The target is a DUF1801 domain-containing protein from a Chloroflexota bacterium.

Target sequence: MTLNQSIFDDWLSDQPPESHQLLRDIRATIIASGHNFTEGIKWGSPCYWLPEISRRTITWIQPHNDYIRLGFFNGTTMPDPQNLLEGTGKKLRHIKVHQLTNPTDSQTLTNYVQASTNLAIADPDSLSG

Starting minibinder sequence: MDEEEERELRRLIRTVGPPEARRPKYRIHFLIFELKEDPPESPEDRAEYRQTLEELKEKLKALARQ

Structure prediction before any mutation:
């Protein structure tokens, strides 16, 4: 795992304090996938990718006013077994995360990160649309 | 988004300095990316995205007067 905690913490300091724990918890679901992601800020958001597979982002965290988006660049083609993916474009989808108060919700997000990442490994062009 | 609108937004991002501008800039960066690379397919969703972008642009302009 290629953790960049100082970059994440600097970005986090600009977010409302009431969102900090949820943002950290969502980041933890990405880490829990077990993939050695590179972490960086792209387009003002924490983004996660595997440089050995592609320079393109796989998943990202984006705060909104009342929720946080966990986004996927291959969102229209990845599995969606719990019908959680939302979005309006041809490629990007996201899960709206309002809270992560039980372990089942956290595992669900980790499963989605794994599903998107497994697709990206099997077919890196899935990240291009 | 047309190129003139994007140029104005990027100029605001470069020139508005107060620390309070950092969060609106983060959101604008991603909106510009989405509108260019994965725009909403329906006109209603595109209008909603553009309204959000206008609100953020006005917030940056207001901060620029500080």
């Amino acid at each position: 795992m290629t953790l960049n905690q100082s970059i994440f913490d600097d970005w986090l300091s600009d977010q409302p304090p009431e969102s900090h724990q949820l943002l950290r918890d969502i980041r933890a679901t990405i880490i829990a996938s077990g993939h050695n992601f590179t972490e960086g800020i792209k387009w003002g958001s924490p983004c996660y990718w595997l440089p050995e597979i592609s320079r393109r982002t796989i998943t990202w965290i984006q705060p909104h006013n009342d929720y946080i988006r966990l986004g996927f660049f291959n969102g229209t083609t990845m599995p969606d077994p719990q019908n959680l993916l939302e979005g309006t474009g041809k490629k990007l989808r996201h899960i709206k995360v309002h809270q992560l108060t039980n372990p089942t919700d956290s595992q669900t997000l980790t499963n989605y990160v794994q599903a998107s990442t497994n697709l990206a490994i099997a077919d890196p062009d899935s990240l291009s649309g | 988004m047309d190129e003139e609108e994007e140029r104005e937004l990027r100029r605001l991002i470069r020139t508005v300095g107060p620390p309070e501008a950092r969060r609106p800039k983060y959101r604008i960066h991603f909106l510009i990316f989405e509108l260019k690379e994965d725009p909403p397919e329906s006109p209603e969703d595109r209008a909603e995205y553009r309204q959000t972008l206008e609100e953020l642009k006005e917030k940056l302009k207001a901060l620029a007067r500080q």

All structures and binding effects described here are computed, and none has been measured.

## Variant 1: Leu31 to Gly

Leu31, in the binder's second helix, makes no lasting contact with the target. Its mutation to Gly ranks far worse, and the calculation cannot place the variant reliably on the target. Glycine has no side chain and tends to destabilize helices, so the mutation probably weakens the structure that supports the neighboring contact residues.

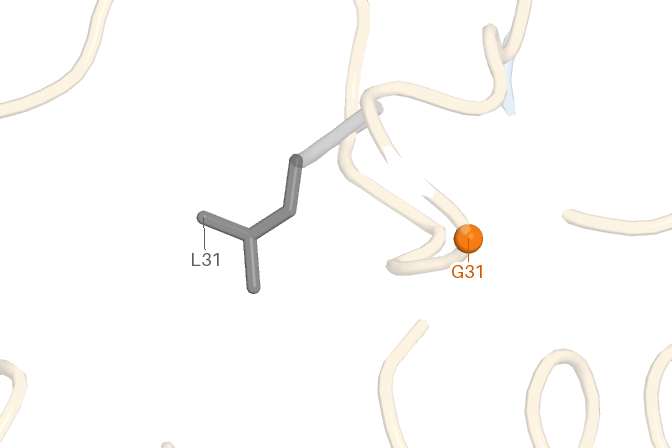
Leu31 to Gly laid onto the earlier design's pose, with the old side chain gray, the new residue orange and no target residue (blue in other close-ups) near enough to draw. Each close-up shows one of several predicted models, with close polar atoms joined by dashes; a bond that most other predictions lack is treated as absent in the text.

## Variant 2: Arg27 to Leu

Arg27, on the same helix, only grazes the target's His64 and Asn65. With Leu here, predicted affinity decreases sharply. The leucine brushes target Pro63, while binder Arg23 loses contact with target Asp14 and forms a hydrogen bond to the backbone of target His64. Arg27 may therefore matter partly through its influence on a neighbor.

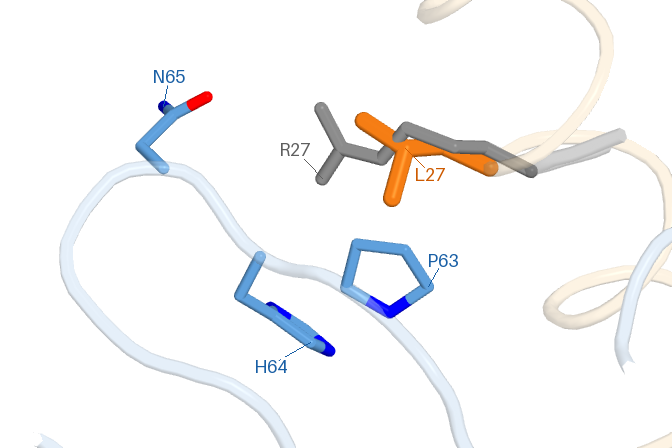
Arg27 to Leu, with target Pro63, His64 and Asn65.

## Variant 3: Phe33 to Ile

Phe33, farther along the second helix, rests against the target's Trp43 and Phe73. The mutation to Ile is strongly disfavored by the calculation, which finds no dependable binding arrangement. Isoleucine is hydrophobic too, but its shorter, branched side chain probably cannot replace a flat ring against these aromatic partners.

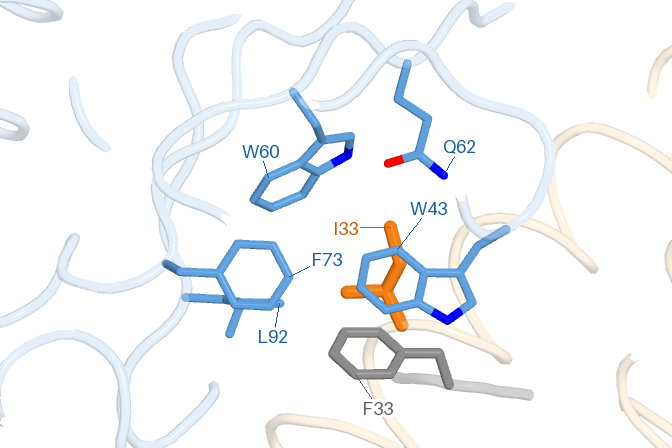
Phe33 to Ile, with target Trp43, Trp60, Gln62, Phe73 and Leu92.

## Variant 4: Asp38 to Asn

Asp38, in the loop after the binder's second helix, lies against target Gly89, Lys91 and Leu92 and hydrogen bonds to the backbone of target Lys90, Lys91 and Leu92. Changing it to Asn ranks far worse and leaves the binder's position uncertain. A carboxylate is well suited to accepting hydrogen bonds from a run of backbone NH groups. Asparagine has nearly the same shape, but loses the charge and trades an acceptor for a donor, which likely spoils the match.

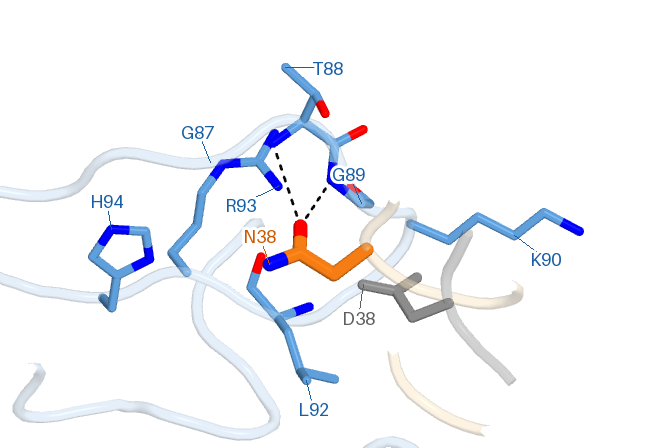
Asp38 to Asn, with target Gly87, Thr88, Gly89, Lys90, Leu92, Arg93 and His94.

## Variant 5: Glu58 to Ala

Glu58 sits in the binder's third helix and has no regular partner on the target. Predicted affinity is essentially unchanged with Ala, and the mutation is not kept. The alanine also stays clear of the target, suggesting that this position contributes little to the interface.

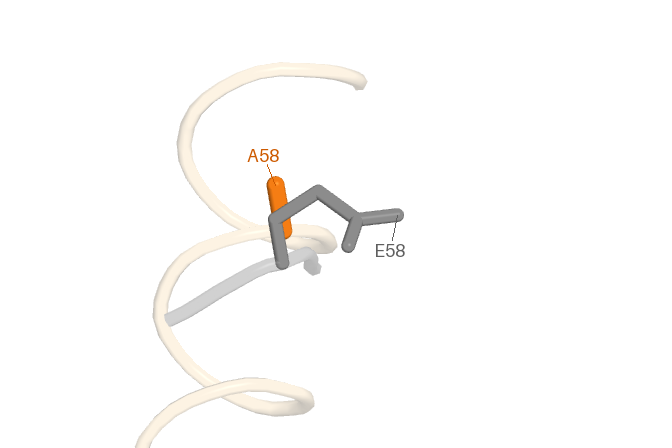
Glu58 to Ala, with no target residue near enough to draw.

## Variant 6: Glu41 to Leu

Glu41, in the same binder loop as Asp38, makes a backbone-to-backbone hydrogen bond with target Thr88 and lies along target Gly89 and Lys90. The Leu variant ranks much worse, and no trustworthy model of the complex emerges. Leucine could in principle make the same backbone bond, so the likelier problem is a branched, nonpolar side chain where a slender one with a polar tip fits.

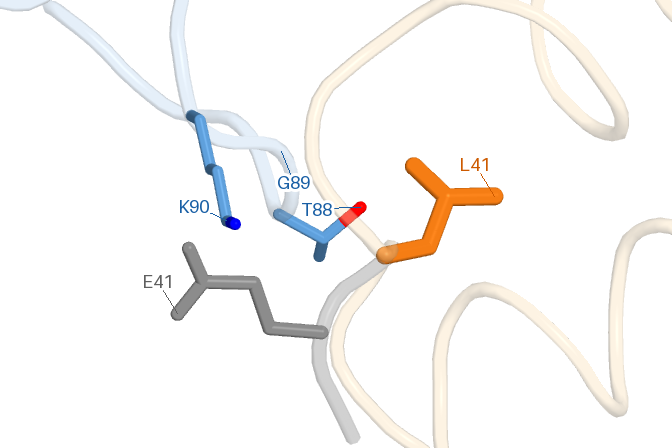
Glu41 to Leu laid onto the earlier design's pose, with target Thr88, Gly89 and Lys90.

## Variant 7: Asp45 to Gln

Asp45, early in the binder's third helix, touches target Thr88. The calculation neither favors nor disfavors Gln here, so the starting sequence remains the best design so far. Glutamine keeps the same contact, and the negative charge appears to be dispensable.

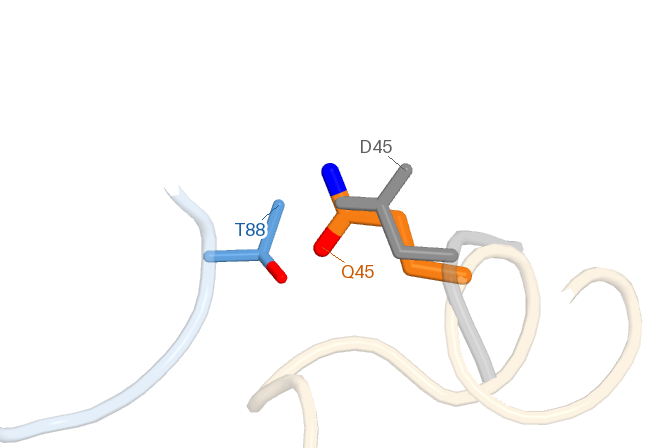
Asp45 to Gln, with target Thr88.

## Variant 8: Glu41 to Gln

This mutation returns to binder Glu41, which meets the target's loop from Thr88 to Lys90. With Gln, predicted affinity increases, and the variant becomes the best design so far. Gln41 retains the earlier contacts and adds a hydrogen bond to the backbone of target Gly89. Its amide has the same reach as the carboxylate but can also donate a hydrogen bond, a plausible source of the gain.

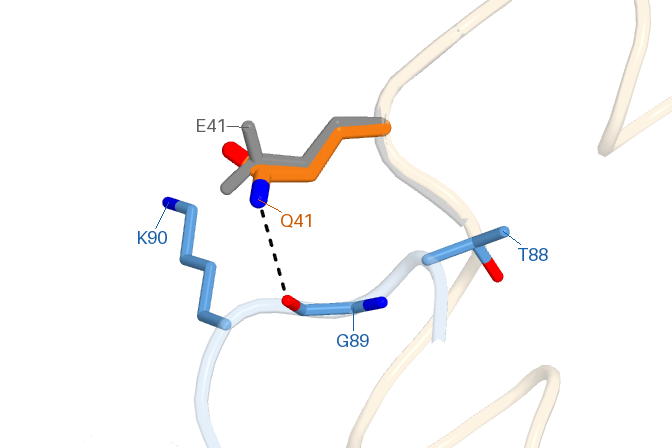
Glu41 to Gln, with target Thr88, Gly89 and Lys90.

## Variant 9: Phe33 to Gln

In the design carrying Gln41, binder Phe33 still contacts target Trp43 and Phe73. Replacing it with Gln ranks far worse, and the binder has no well-defined placement. A flexible, polar side chain is probably a poor substitute for the ring's broad nonpolar face.

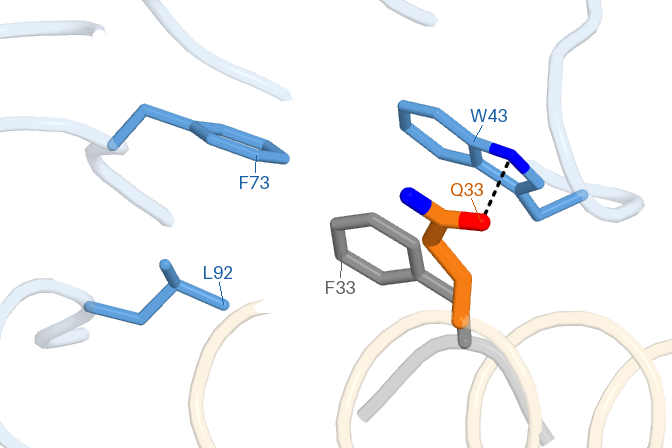
Phe33 to Gln, with target Trp43, Phe73 and Leu92.

## Variant 10: Asp45 to Ala

Binder Asp45, which lies against target Thr88, is now shortened to Ala. The calculation favors this mutation, and the variant with Gln41 and Ala45 becomes the best design so far. Alanine touches the same threonine, so no new contact explains the gain. Since Gln made no difference here in the starting design, removing the charge is unlikely to be the whole reason. Alanine's small size or its strong preference for helices may help.

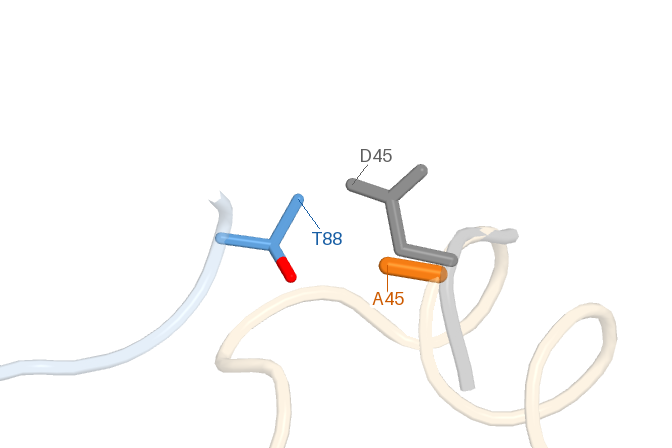
Asp45 to Ala, with target Thr88.

## Variant 11: Arg27 to Gln

In the best design so far, binder Arg27 lightly touches target Pro63, His64 and Asn65. The Gln variant ranks worse and is set aside. Gln27 has no persistent contact with the target, and binder Arg23 again leaves target Asp14, this time hydrogen bonding to target Gln15. Both replacements of Arg27 disturb this neighbor, which suggests that the arginine's length or charge helps organize this side of the interface.

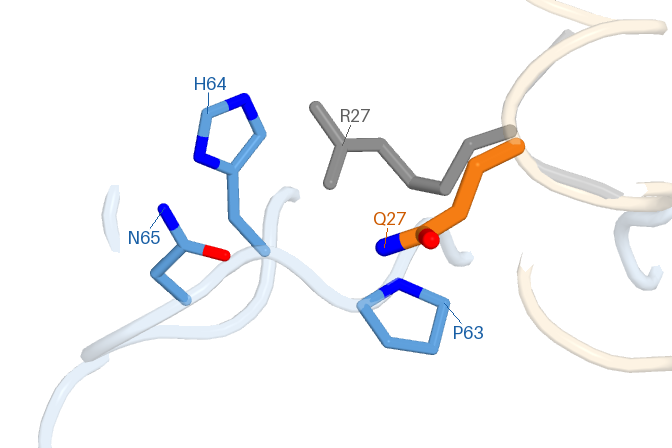
Arg27 to Gln, with target Pro63, His64 and Asn65.

## Variant 12: Tyr26 to Phe

Tyr26, in the binder's second helix, nestles against target Trp11, Asp14 and Gly44 and hydrogen bonds to Asp14. Mutation to Phe, which removes only the hydroxyl, causes a large decrease in predicted affinity. The ring keeps its partners, but the hydrogen bond disappears, as does the contact between binder Arg23 and target Asp14. The hydroxyl seems to anchor this part of the helix to the target's carboxylate.

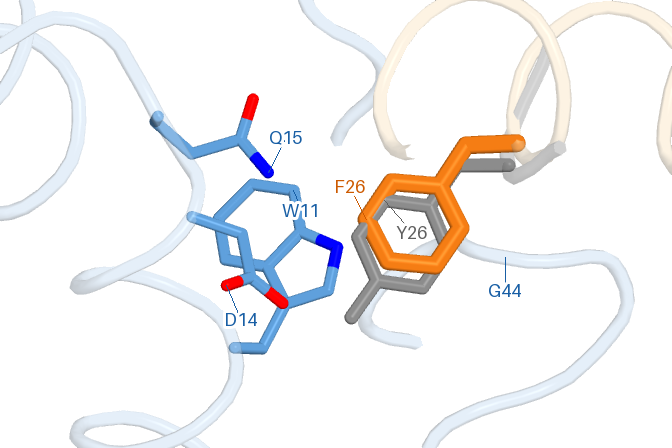
Tyr26 to Phe, with target Trp11, Asp14, Gln15 and Gly44.

## Variant 13: Thr52 to Phe

Thr52, in the binder's third helix, does not consistently touch the target. Phe at this position is disfavored by the calculation. The larger side chain finds no stable partner on the target either, and the contacts leave the loss unexplained.

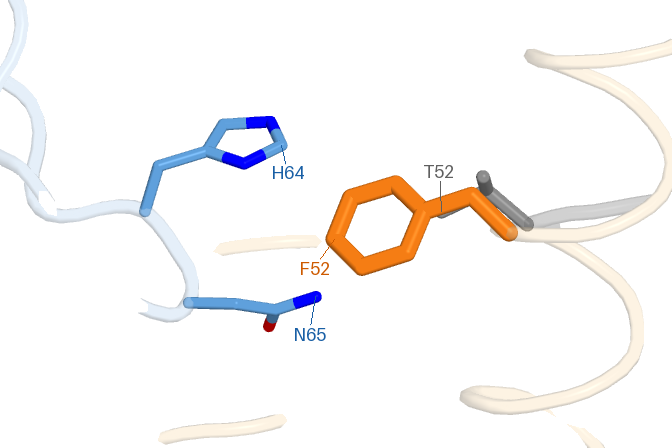
Thr52 to Phe, with target His64 and Asn65.

## Variant 14: His29 to Gln

His29, on the binder's second helix, leans against target Trp43. The Gln variant ranks about the same as the best design so far, and His29 is retained. Glutamine also reaches the tryptophan, so this contact apparently does not require a ring.

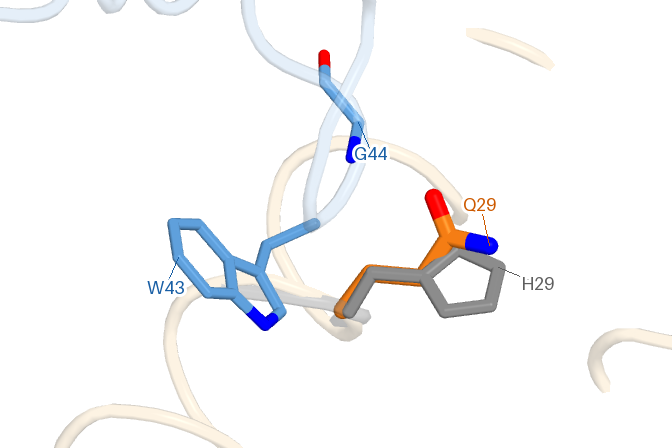
His29 to Gln, with target Trp43 and Gly44.

## Variant 15: Gln41 to His

Binder Gln41 hydrogen bonds to the backbone of target Thr88 and Gly89 and touches Gly89 and Lys90. Predicted affinity decreases steeply when it becomes His. The bond to Thr88 and the contact with Gly89 survive, but the bond to Gly89 and the contact with Lys90 are lost. Polarity alone is thus not enough. Glu and Gln both outperform Leu and His, probably because their longer, flexible chains follow the target's loop more closely.

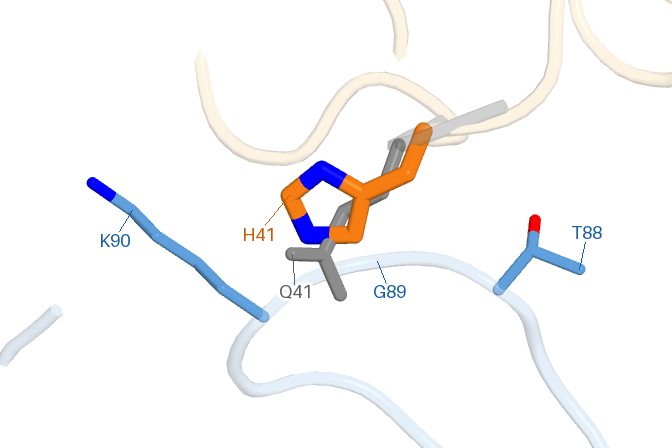
Gln41 to His, with target Thr88, Gly89 and Lys90.

## Variant 16: Phe30 to Ile

Phe30, in the binder's second helix, fits against target Trp43, Trp60, Gln62 and Leu92, and its backbone hydrogen bonds to that of Trp43. The calculation strongly disfavors Ile and cannot settle on a bound arrangement. Isoleucine branches close to the backbone and lacks the ring's reach, so it likely fills this largely hydrophobic site poorly.

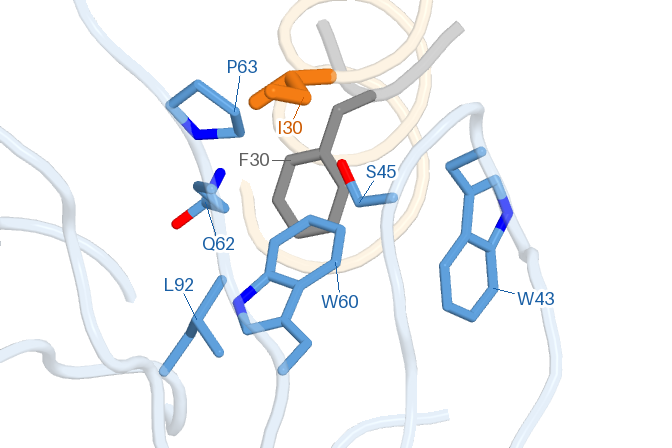
Phe30 to Ile, with target Trp43, Ser45, Trp60, Gln62, Pro63 and Leu92.

## Variant 17: Phe33 to Ala

Binder Phe33, the partner of target Trp43 and Phe73, is cut back to Ala. This variant ranks far worse. Alanine still touches Trp43 but no longer reaches Phe73, and binder Gln41 loses its hydrogen bond to target Gly89. A new salt bridge between binder Glu37 and target Arg56 does not make up the difference. Together with Ile and Gln, this result points to a need for a large, flat, nonpolar side chain.

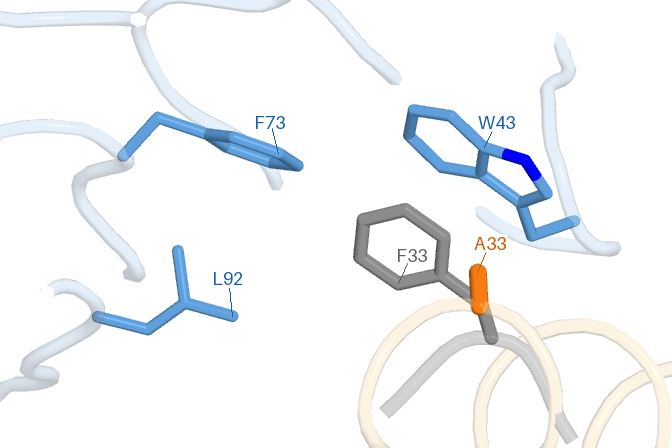
Phe33 to Ala, with target Trp43, Phe73 and Leu92.

## Variant 18: Phe30 to His

Here His replaces binder Phe30, whose ring contacts target Trp43, Trp60, Gln62 and Leu92. The result is a large decrease in predicted affinity. His30 keeps the backbone bond to Trp43 and both touches and hydrogen bonds to Gln62, but it loses the packing against the tryptophans and the leucine. A smaller, polar ring apparently cannot recover through a hydrogen bond what it gives up in hydrophobic contact.

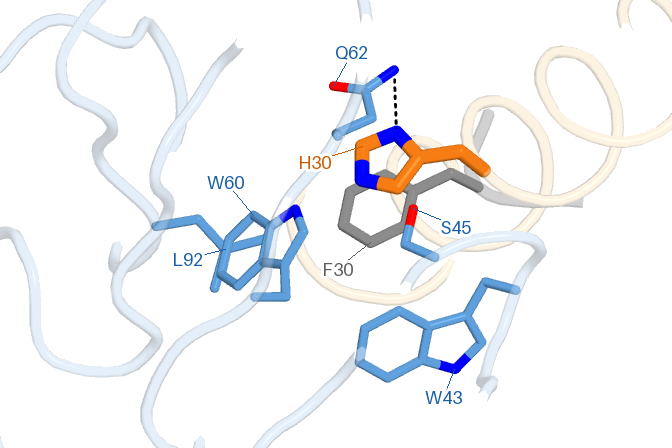
Phe30 to His, with target Trp43, Ser45, Trp60, Gln62 and Leu92.

## The resulting design

The best design overall is variant 10, which carries Glu41 to Gln and Asp45 to Ala. It ranks better than the starting design, and its interface is predicted with confidence.

Final sequence: MDEEEERELRRLIRTVGPPEARRPKYRIHFLIFELKEDPPQSPEARAEYRQTLEELKEKLKALARQ

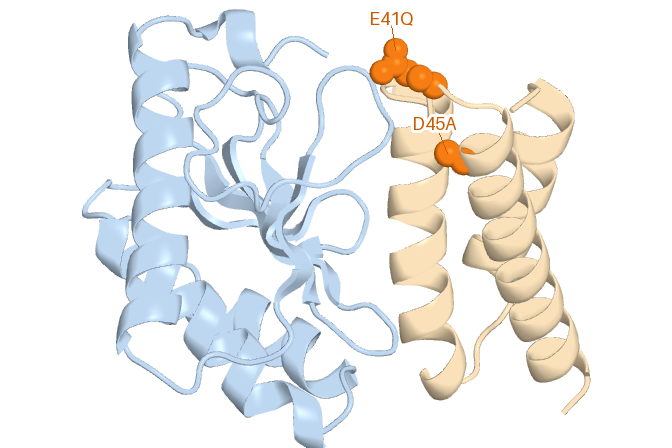
The whole final complex, with the target pale blue, the binder pale orange and the side chains that differ from the start as orange spheres.

## What the target asks of a binder

On the binder's second helix, the predictions favor phenylalanine at both 30 and 33, covering the hydrophobic surface around target Trp43, Trp60, Phe73 and Leu92. Every smaller, branched or polar replacement tried is strongly disfavored. Position 26 calls for tyrosine, whose hydroxyl bonds to target Asp14. Binder Arg22 and Arg23 also contact that aspartate, though neither was mutated. Arg is preferred at binder position 27 despite its light contact, while position 29 accepts His or Gln.

In the binder's loop, the predictions favor side chains that match the target's backbone from Thr88 to Leu92: a charged Asp at 38 and a slender, polar Gln at 41. Just beyond the loop, a small Ala at binder position 45 is favored against target Thr88.

The calculations argue against even conservative mutations that remove hydrogen-bonding chemistry, such as Tyr26 to Phe and Asp38 to Asn, and against Leu or His at binder position 41. Positions without direct contacts also need care: the binder tolerates Ala at 58, but Gly at 31 and Phe at 52 both decrease predicted affinity.